Side-chain replacements in a minibinder against a Levilactobacillus MarR-type protein

A tyrosine stands at one end of a largely hydrophobic helical face in the HTH marR-type domain-containing protein from Levilactobacillus, offering a binder both an aromatic ring and a hydroxyl.

The target sequence: MVKHEQLQELTRIYGLVTQCYNQPLAELSLNLPQCQLLTYVAGEELSVAQAAQKLGFSATRTSNLVVDLCKRGYLSQRVATKDRRRRYLTLTVLGQKKLDLIQKKLPATLDATLQQLQRAGE

The starting minibinder, 70 residues long: SLLVKAFEFYKLAAEGKVEEARSVFKEIRELAEKRYKEKGSEEIYLYLFAEFPGGPVRKVVEELIKEAEQ

Predicted structure:
């Protein structure tokens, strides 16, 4: 069972790490759920329903994210080779490049926060 | 502190420095067990980091979760 003081610390870490994503996401006009969706699709073949389950969203909300990211050229839908009725999401070359940009910038934002914490005597 | 070590872990994992990240995670385990007086207190940090987008970080975290379950 997670103790109250440990929960407070985890909440603080979560908030600070989330802030480290703010700069690279804003530069790409993305939000965190969109970045999470791109990351999930990069890691495995997912239907829209499976992506919704991983995000914890409704099918409708997830479908709207998929439509938007497809319009931007970051995702596409493909028909499965062995089951023509199944569609799965794929990350485009452009979508992968956007994820790579976020990952490239993330260490610097984490390091800046780390230095601030160390200067504060944390 | 656990906060500082958690950030060191995440940064090293994000940089792809797998062995250094693993070493810092061992420090997190020692600090968490000492502070919370409970074996396995470090496992929640792995689940926390797994929630954030990041292919390199996710791979390191998944490996550590797998090892902890053995």
């Amino acid at each position: 069972m997670v103790k109250h003081e440990q929960l407070q610390e985890l909440t603080r870490i979560y908030g600070l790490v989330t802030q480290c994503y703010n700069q690279p996401l804003a530069e790409l006009s993305l939000n965190l759920p969109q970045c999470q969706l791109l990351t999930y699709v990069a890691g495995e073949e997912l239907s829209v329903a499976q992506a919704a389950q991983k995000l914890g969203f409704s099918a409708t909300r997830t479908s709207n994210l998929v439509v938007d990211l497809c319009k931007r050229g970051y995702l596409s839908q493909r028909v499965a080779t062995k089951d023509r009725r199944r569609r799965y999401l794929t990350l485009t070359v452009l979508g992968q490049k956007k994820l790579d940009l976020i990952q490239k910038k993330l260490p610097a934002t984490l390091d800046a926060t780390l230095q601030q914490l160390q200067r504060a005597g944390e | 502190s656990l906060l500082v070590k958690a950030f060191e872990f995440y940064k090293l994992a994000a940089e792809g420095k797998v062995e250094e990240a693993r070493s810092v995670f061992k420090e997190i385990r020692e600090l968490a067990e000492k502070r919370y007086k409970e074996k396995g207190s470090e496992e929640i940090y792995l689940y926390l980091f797994a929630e954030f987008p990041g292919g390199p970080v996710r791979k390191v975290v998944e490996e550590l979760i797998k090892e902890a379950e053995q």

All structures and binding effects described here come from computation, and none has been measured experimentally.

That tyrosine is target Y21. In the starting model, binder helix 1 lies against target I13, L16 and V17 and the stretch from L110 to L117. Binder helix 3 follows the target from L10 to Y21, while helix 2 meets its polar E5, Q6 and E9. Each design is made from, and compared with, the best so far, called the incumbent.

1. Y10→F, in binder helix 1, scores above the starting design. The ring keeps its contacts with target V17 and L110 but gives up the hydrogen bond to Y21. A plausible reading is that this bond does not repay the cost of stripping water from a hydroxyl in such greasy surroundings. The replacement is carried forward.

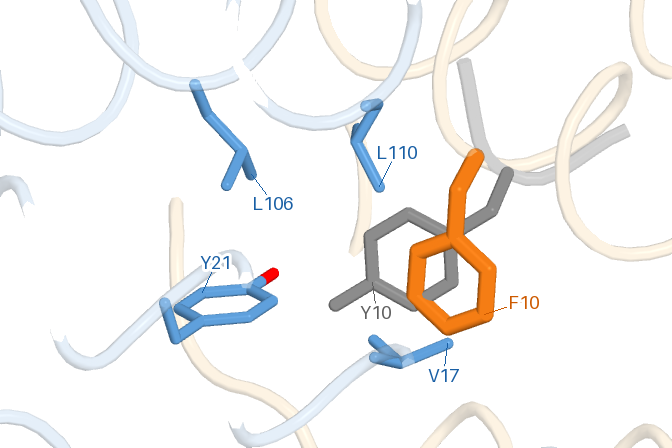
Y10→F, with the old side chain gray, the new one orange, and target V17, Y21, L106 and L110 blue. Only one of the repeated predictions is pictured each time, with dashes for its possible hydrogen bonds; the text follows the consensus of the predictions, so the two can differ.

2. A14→V, a turn further along helix 1, scores level with the incumbent. Alanine touches only target P107, whereas valine also reaches L106 and L110. There is evidently room for a branched side chain, but the added contact brings no predicted benefit, and alanine stays.

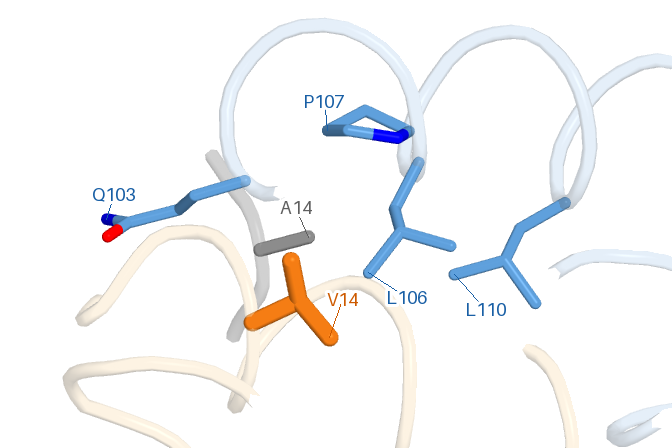
A14→V beside target Q103, L106, P107 and L110.

3. Together, F10→Y, Y36→F and E38→F underperform in silico. The restored tyrosine in helix 1 does not recover its hydrogen bond to target Y21. In helix 2, F36 stays against target E5 and Q6 but loses the bond to E9, while loop residue F38 settles against target M1. Reversing the earlier gain could explain the decline, though the three effects cannot be separated.

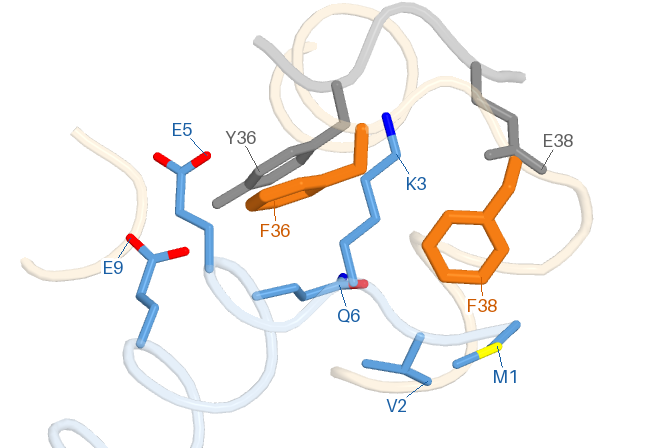
Y36→F and E38→F near target M1, E5, Q6 and E9.

4. A6→L, in helix 1, is expected to leave affinity about where it is. Leucine retains the contact with target I13 and extends to E9. A charged glutamate probably offers little reward for extra hydrocarbon, and the incumbent stands.

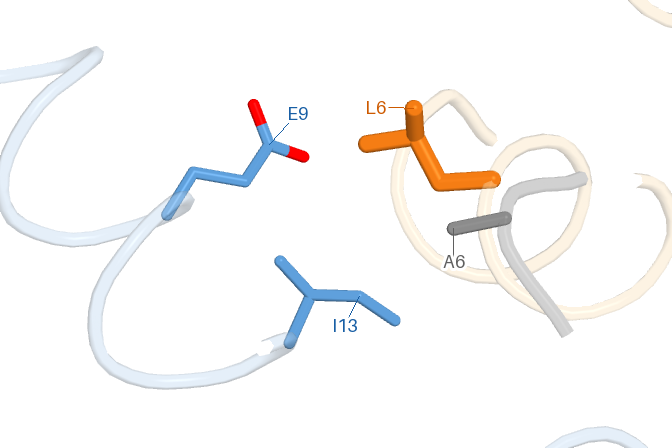
A6→L with target E9 and I13.

5. F7→L, F10→E and A14→I, all in helix 1, are expected to reduce affinity sharply. Binder F7 spans target L16, V17, C20, L110, T113, L114 and L117, of which leucine retains only V17 and L114. Binder E10 hydrogen-bonds to target Y21 but leaves L110, and the isoleucine adds contacts with Y21 and L106. Thinner packing and a carboxylate in hydrophobic surroundings are both plausible costs.

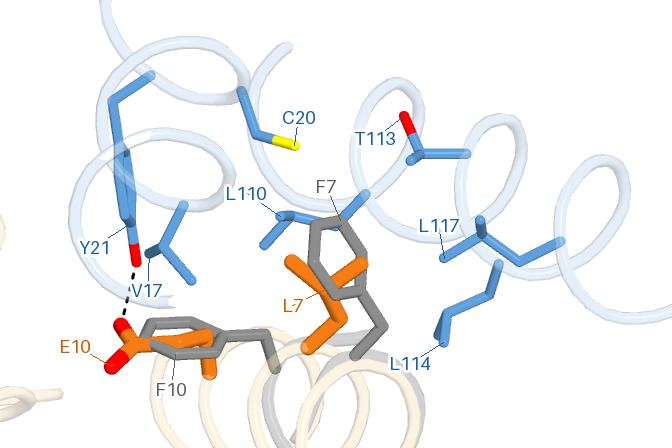
F7→L and F10→E among target V17, C20, Y21, L110 and L114.

6. F52→D, in helix 3, scores far below the incumbent. The phenyl ring lies among target Y14, V17, T18, Y21 and L32, and aspartate trades all of that for a hydrogen bond to Y21. New backbone bonds form nearby, to target T39 and Q103, but apparently cannot make up for the lost nonpolar surface.

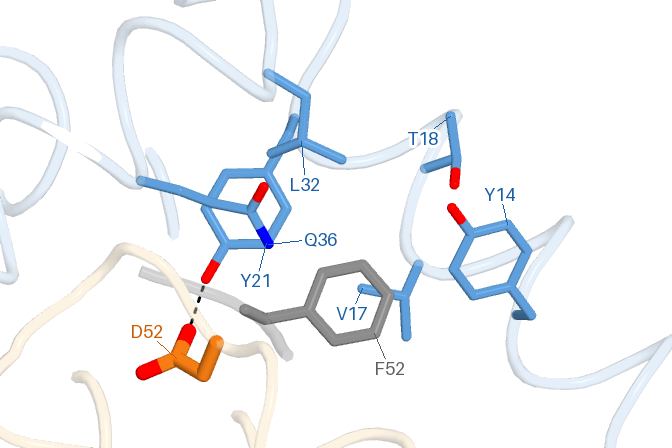
F52→D amid target Y14, V17, T18, Y21 and L32.

7. The combination of L3→R, Y45→H and F52→M is expected to hurt badly. In the incumbent, binder L3 touches target R12, I13, L16 and L117, binder Y45 bonds to target E9 and covers L10 and I13, and binder F52 sits beside target Y21. The altered binder cannot be placed reliably, so its contacts are unknown. Disturbing these patches at once may simply remove too much packing.

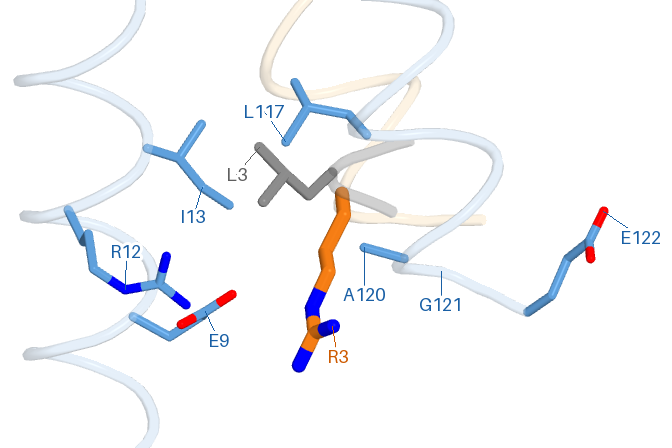
L3→R near target E9, R12, I13 and L117.

8. With F52→L, the design underperforms heavily in silico. Leucine still reaches target Y14 and V17, but falls short of T18, Y21 and L32. Since both leucine and aspartate fare poorly, hydrophobicity alone seems insufficient here, and the site probably needs the length and flat face of a ring.

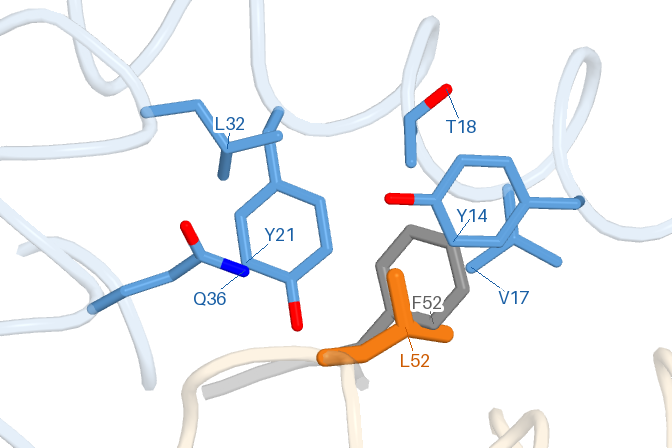
F52→L with target Y14, V17, T18, Y21 and L32.

9. Y45→F, in helix 3, is expected neither to help nor to hurt. The hydrogen bond to target E9 disappears while the ring remains against L10 and I13. The hydroxyl therefore looks dispensable, perhaps because water serves the glutamate equally well. The incumbent keeps its tyrosine.

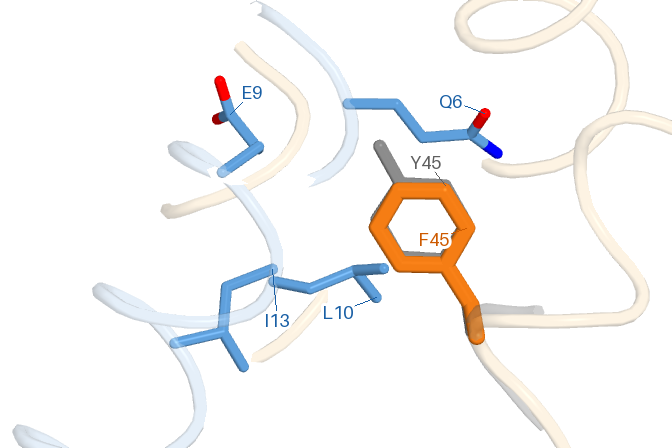
Y45→F beside target Q6, E9, L10 and I13.

10. P56→Q, in helix 4, scores about the same as the incumbent. Proline rests against target Q103, which glutamine only grazes. This suggests a peripheral contact that contributes little, and the replacement is not retained.

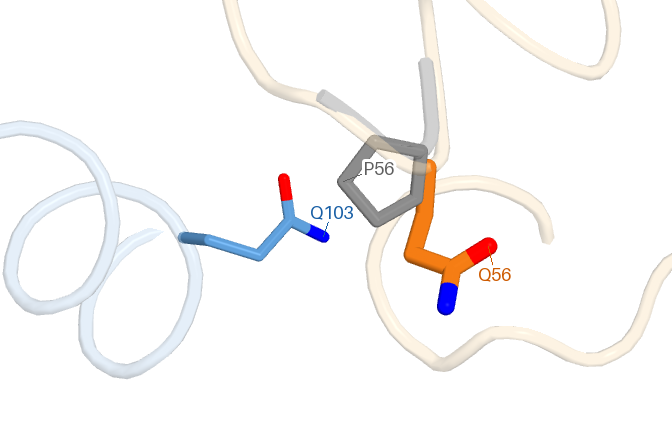
P56→Q next to target Q103.

11. A design carrying F7→V, Y45→F and F52→I scores far below the incumbent. Valine holds on to target L110, T113, L114 and L117 but no longer reaches across to L16, V17 and C20. Isoleucine loses target T18 and L32, and the new phenylalanine again lacks the bond to E9. Because Y45→F is neutral alone, suspicion falls on exchanging the rings at binder positions 7 and 52 for shorter, branched side chains.

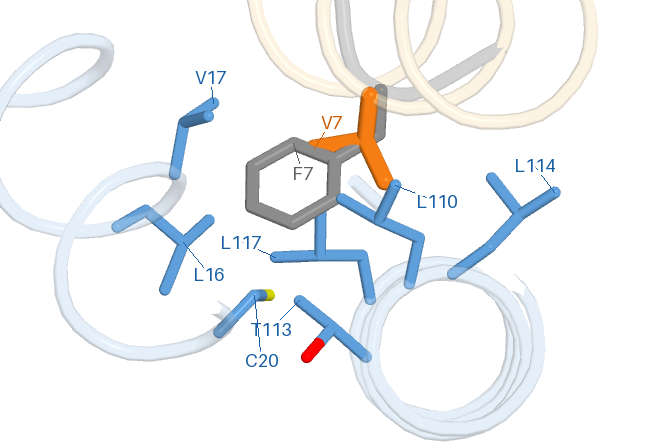
F7→V among target L16, V17, C20, L110, L114 and L117.

12. A6→L, A14→V and F25→Y are jointly expected to enhance affinity. Binder V14 extends from target P107 to L106 and Q103, forming a backbone hydrogen bond with the latter. Binder L6 only brushes target I13, and position 25, in helix 2, makes no lasting target contact with either ring. The first two replacements are neutral singly and the third is not tested alone, so the contacts leave the source of the gain unclear. All three are carried forward.

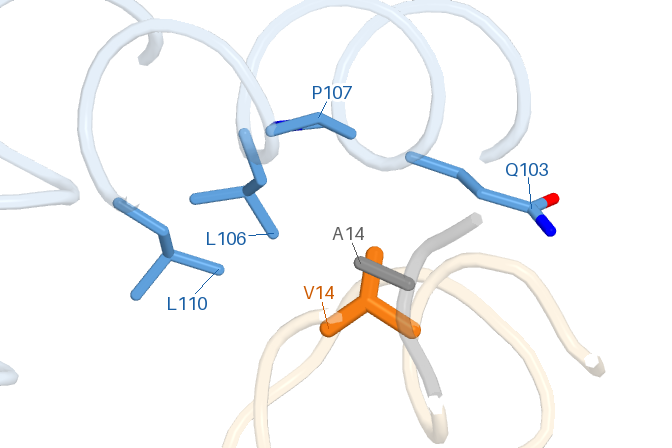
A14→V with target Q103, L106, P107 and L110.

13. L3→K, Y36→W and Y45→I underperform by a wide margin in silico. Lysine keeps target I13 and picks up E9, but lets go of L117 and E122. Tryptophan retains target Q6 without E5. Isoleucine makes no persistent contact where the tyrosine covers target Q6, E9, L10 and I13. The loss may well be shared, since each position surrenders some packing.

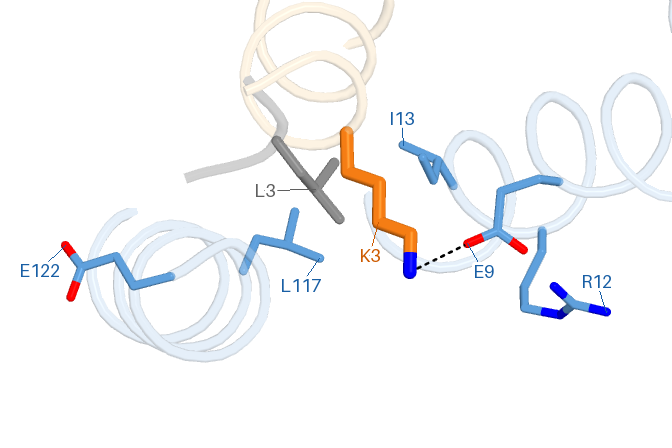
L3→K near target E9, R12, I13, L117 and E122.

14. P53→F, at the end of helix 3, is expected to hurt. Proline nestles against target Y21, L32 and C35, with a backbone hydrogen bond to Y21. Phenylalanine still touches Y21 but turns toward target L106 and L110, and the backbone bond moves to Q103. The ring may be too bulky for the space that proline occupies.

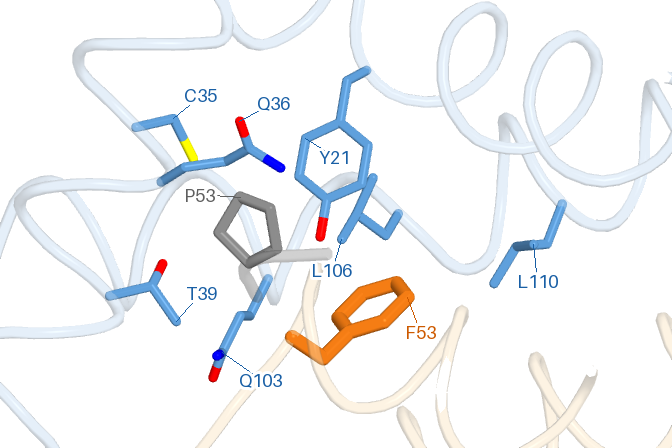
P53→F among target Y21, C35, Q103, L106 and L110.

15. P53→A outperforms the incumbent in silico. Alanine gives up proline's packing and only skims target Y21 and T39. Its neighbours gain, however: binder E51 now meets target Y40, and binder F52 takes over the backbone hydrogen bond to target Y21. A small residue free of proline's constraint may let this end of the helix seat better. The replacement is kept.

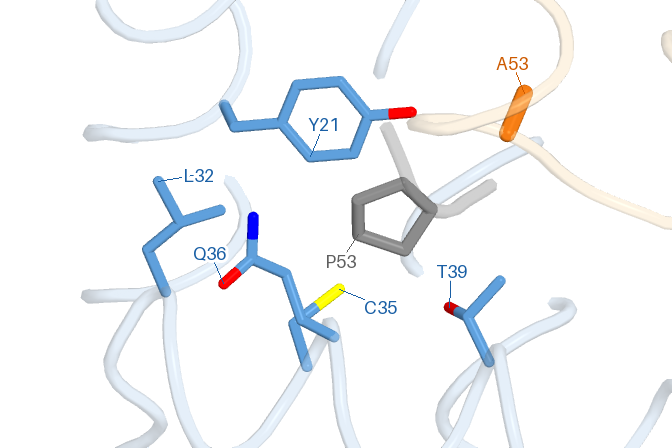
P53→A beside target Y21, L32, C35 and T39.

16. S1→K, L3→K and Y45→T are expected to reduce affinity greatly. Binder S1 has only a glancing contact with target E122, whereas binder L3 and Y45 flank target I13 with substantial packing. No dependable bound arrangement emerges for the new design. Positions 3 and 45 are the likelier culprits, as both also change in designs 7 and 13, but their shares are unresolved.

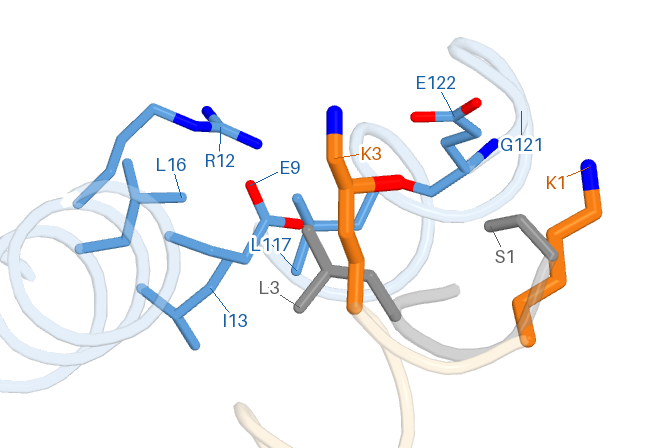
L3→K and S1→K near target R12, I13, L16, L117 and E122.

17. With F7→M, E15→Y and A53→Y, the design scores below the incumbent. Methionine keeps target L16, V17 and L114 and adds L117, but loses I13, L110 and T113. Binder Y15, in helix 1, touches target P107 just as the glutamate does. Binder Y53 turns toward target Q103 and L106, much like the phenylalanine in design 14, so bulk there may again be costly.

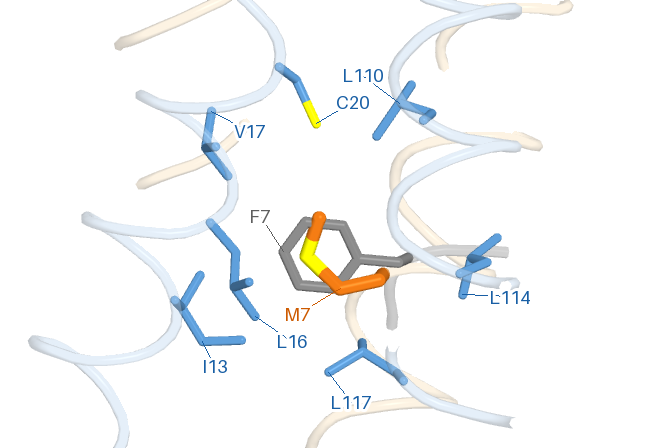
F7→M among target I13, L16, V17, L110, L114 and L117.

18. F7→M alone scores on a par with the incumbent and is not adopted. Methionine loses target I13, L110 and T113 yet still bridges from L16 and V17 to L114, so a long, flexible hydrophobe apparently suffices. The decline in design 17 thus more likely comes from E15→Y, A53→Y or the combination.

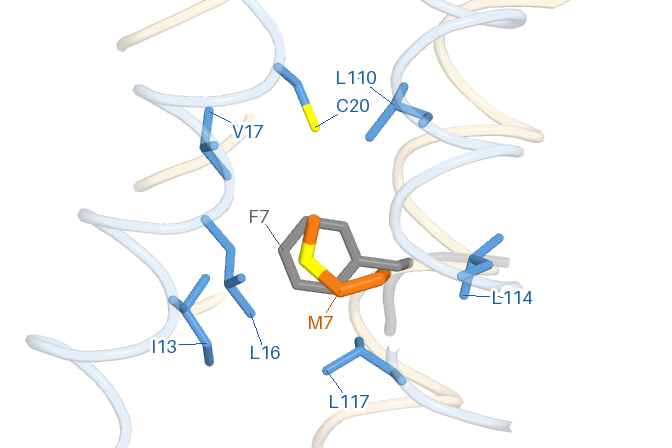
F7→M with target I13, L16, V17, L110 and L114.

The best design overall is design 15, which scores far above the start and carries A6→L, Y10→F, A14→V, F25→Y and P53→A.

Its sequence: SLLVKLFEFFKLAVEGKVEEARSVYKEIRELAEKRYKEKGSEEIYLYLFAEFAGGPVRKVVEELIKEAEQ

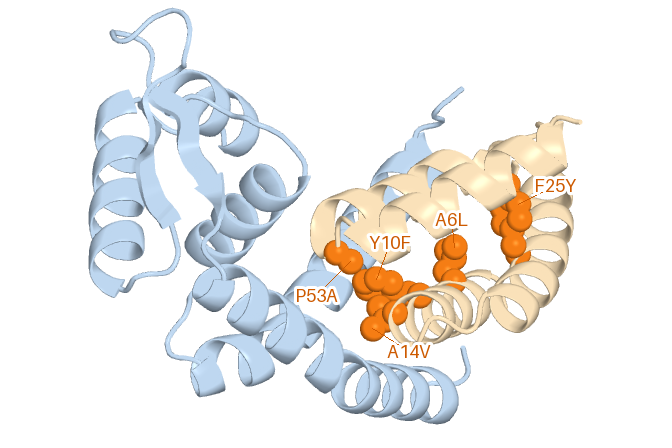
The final complex, with the target pale blue, the binder pale orange and the side chains that differ from the start as orange spheres.

The predictions favor a binder that covers the target's hydrophobic face with helices 1 and 3. The clearest preference is for phenylalanine at binder position 52, against target Y14, V17, Y21 and L32. Position 7 suits a hydrophobe long enough to bridge the target's helices, either phenylalanine or methionine, and position 10 does better with phenylalanine than tyrosine. Leucine at 3 and an aromatic ring at 45, with or without its hydroxyl, also appear important, though the evidence for needing them comes from combined replacements. Alanine is preferred at 53, and binder L6, V14 and Y25 are supported only as a set.

Around this core, the model retains salt bridges from binder K11 and R35 to target D111 and E5, respectively, though neither is tested directly. The predictions argue against shortening the central side chains, putting charges on the hydrophobic face, placing a large ring at binder position 53, or giving up broad nonpolar contact to gain a hydrogen bond.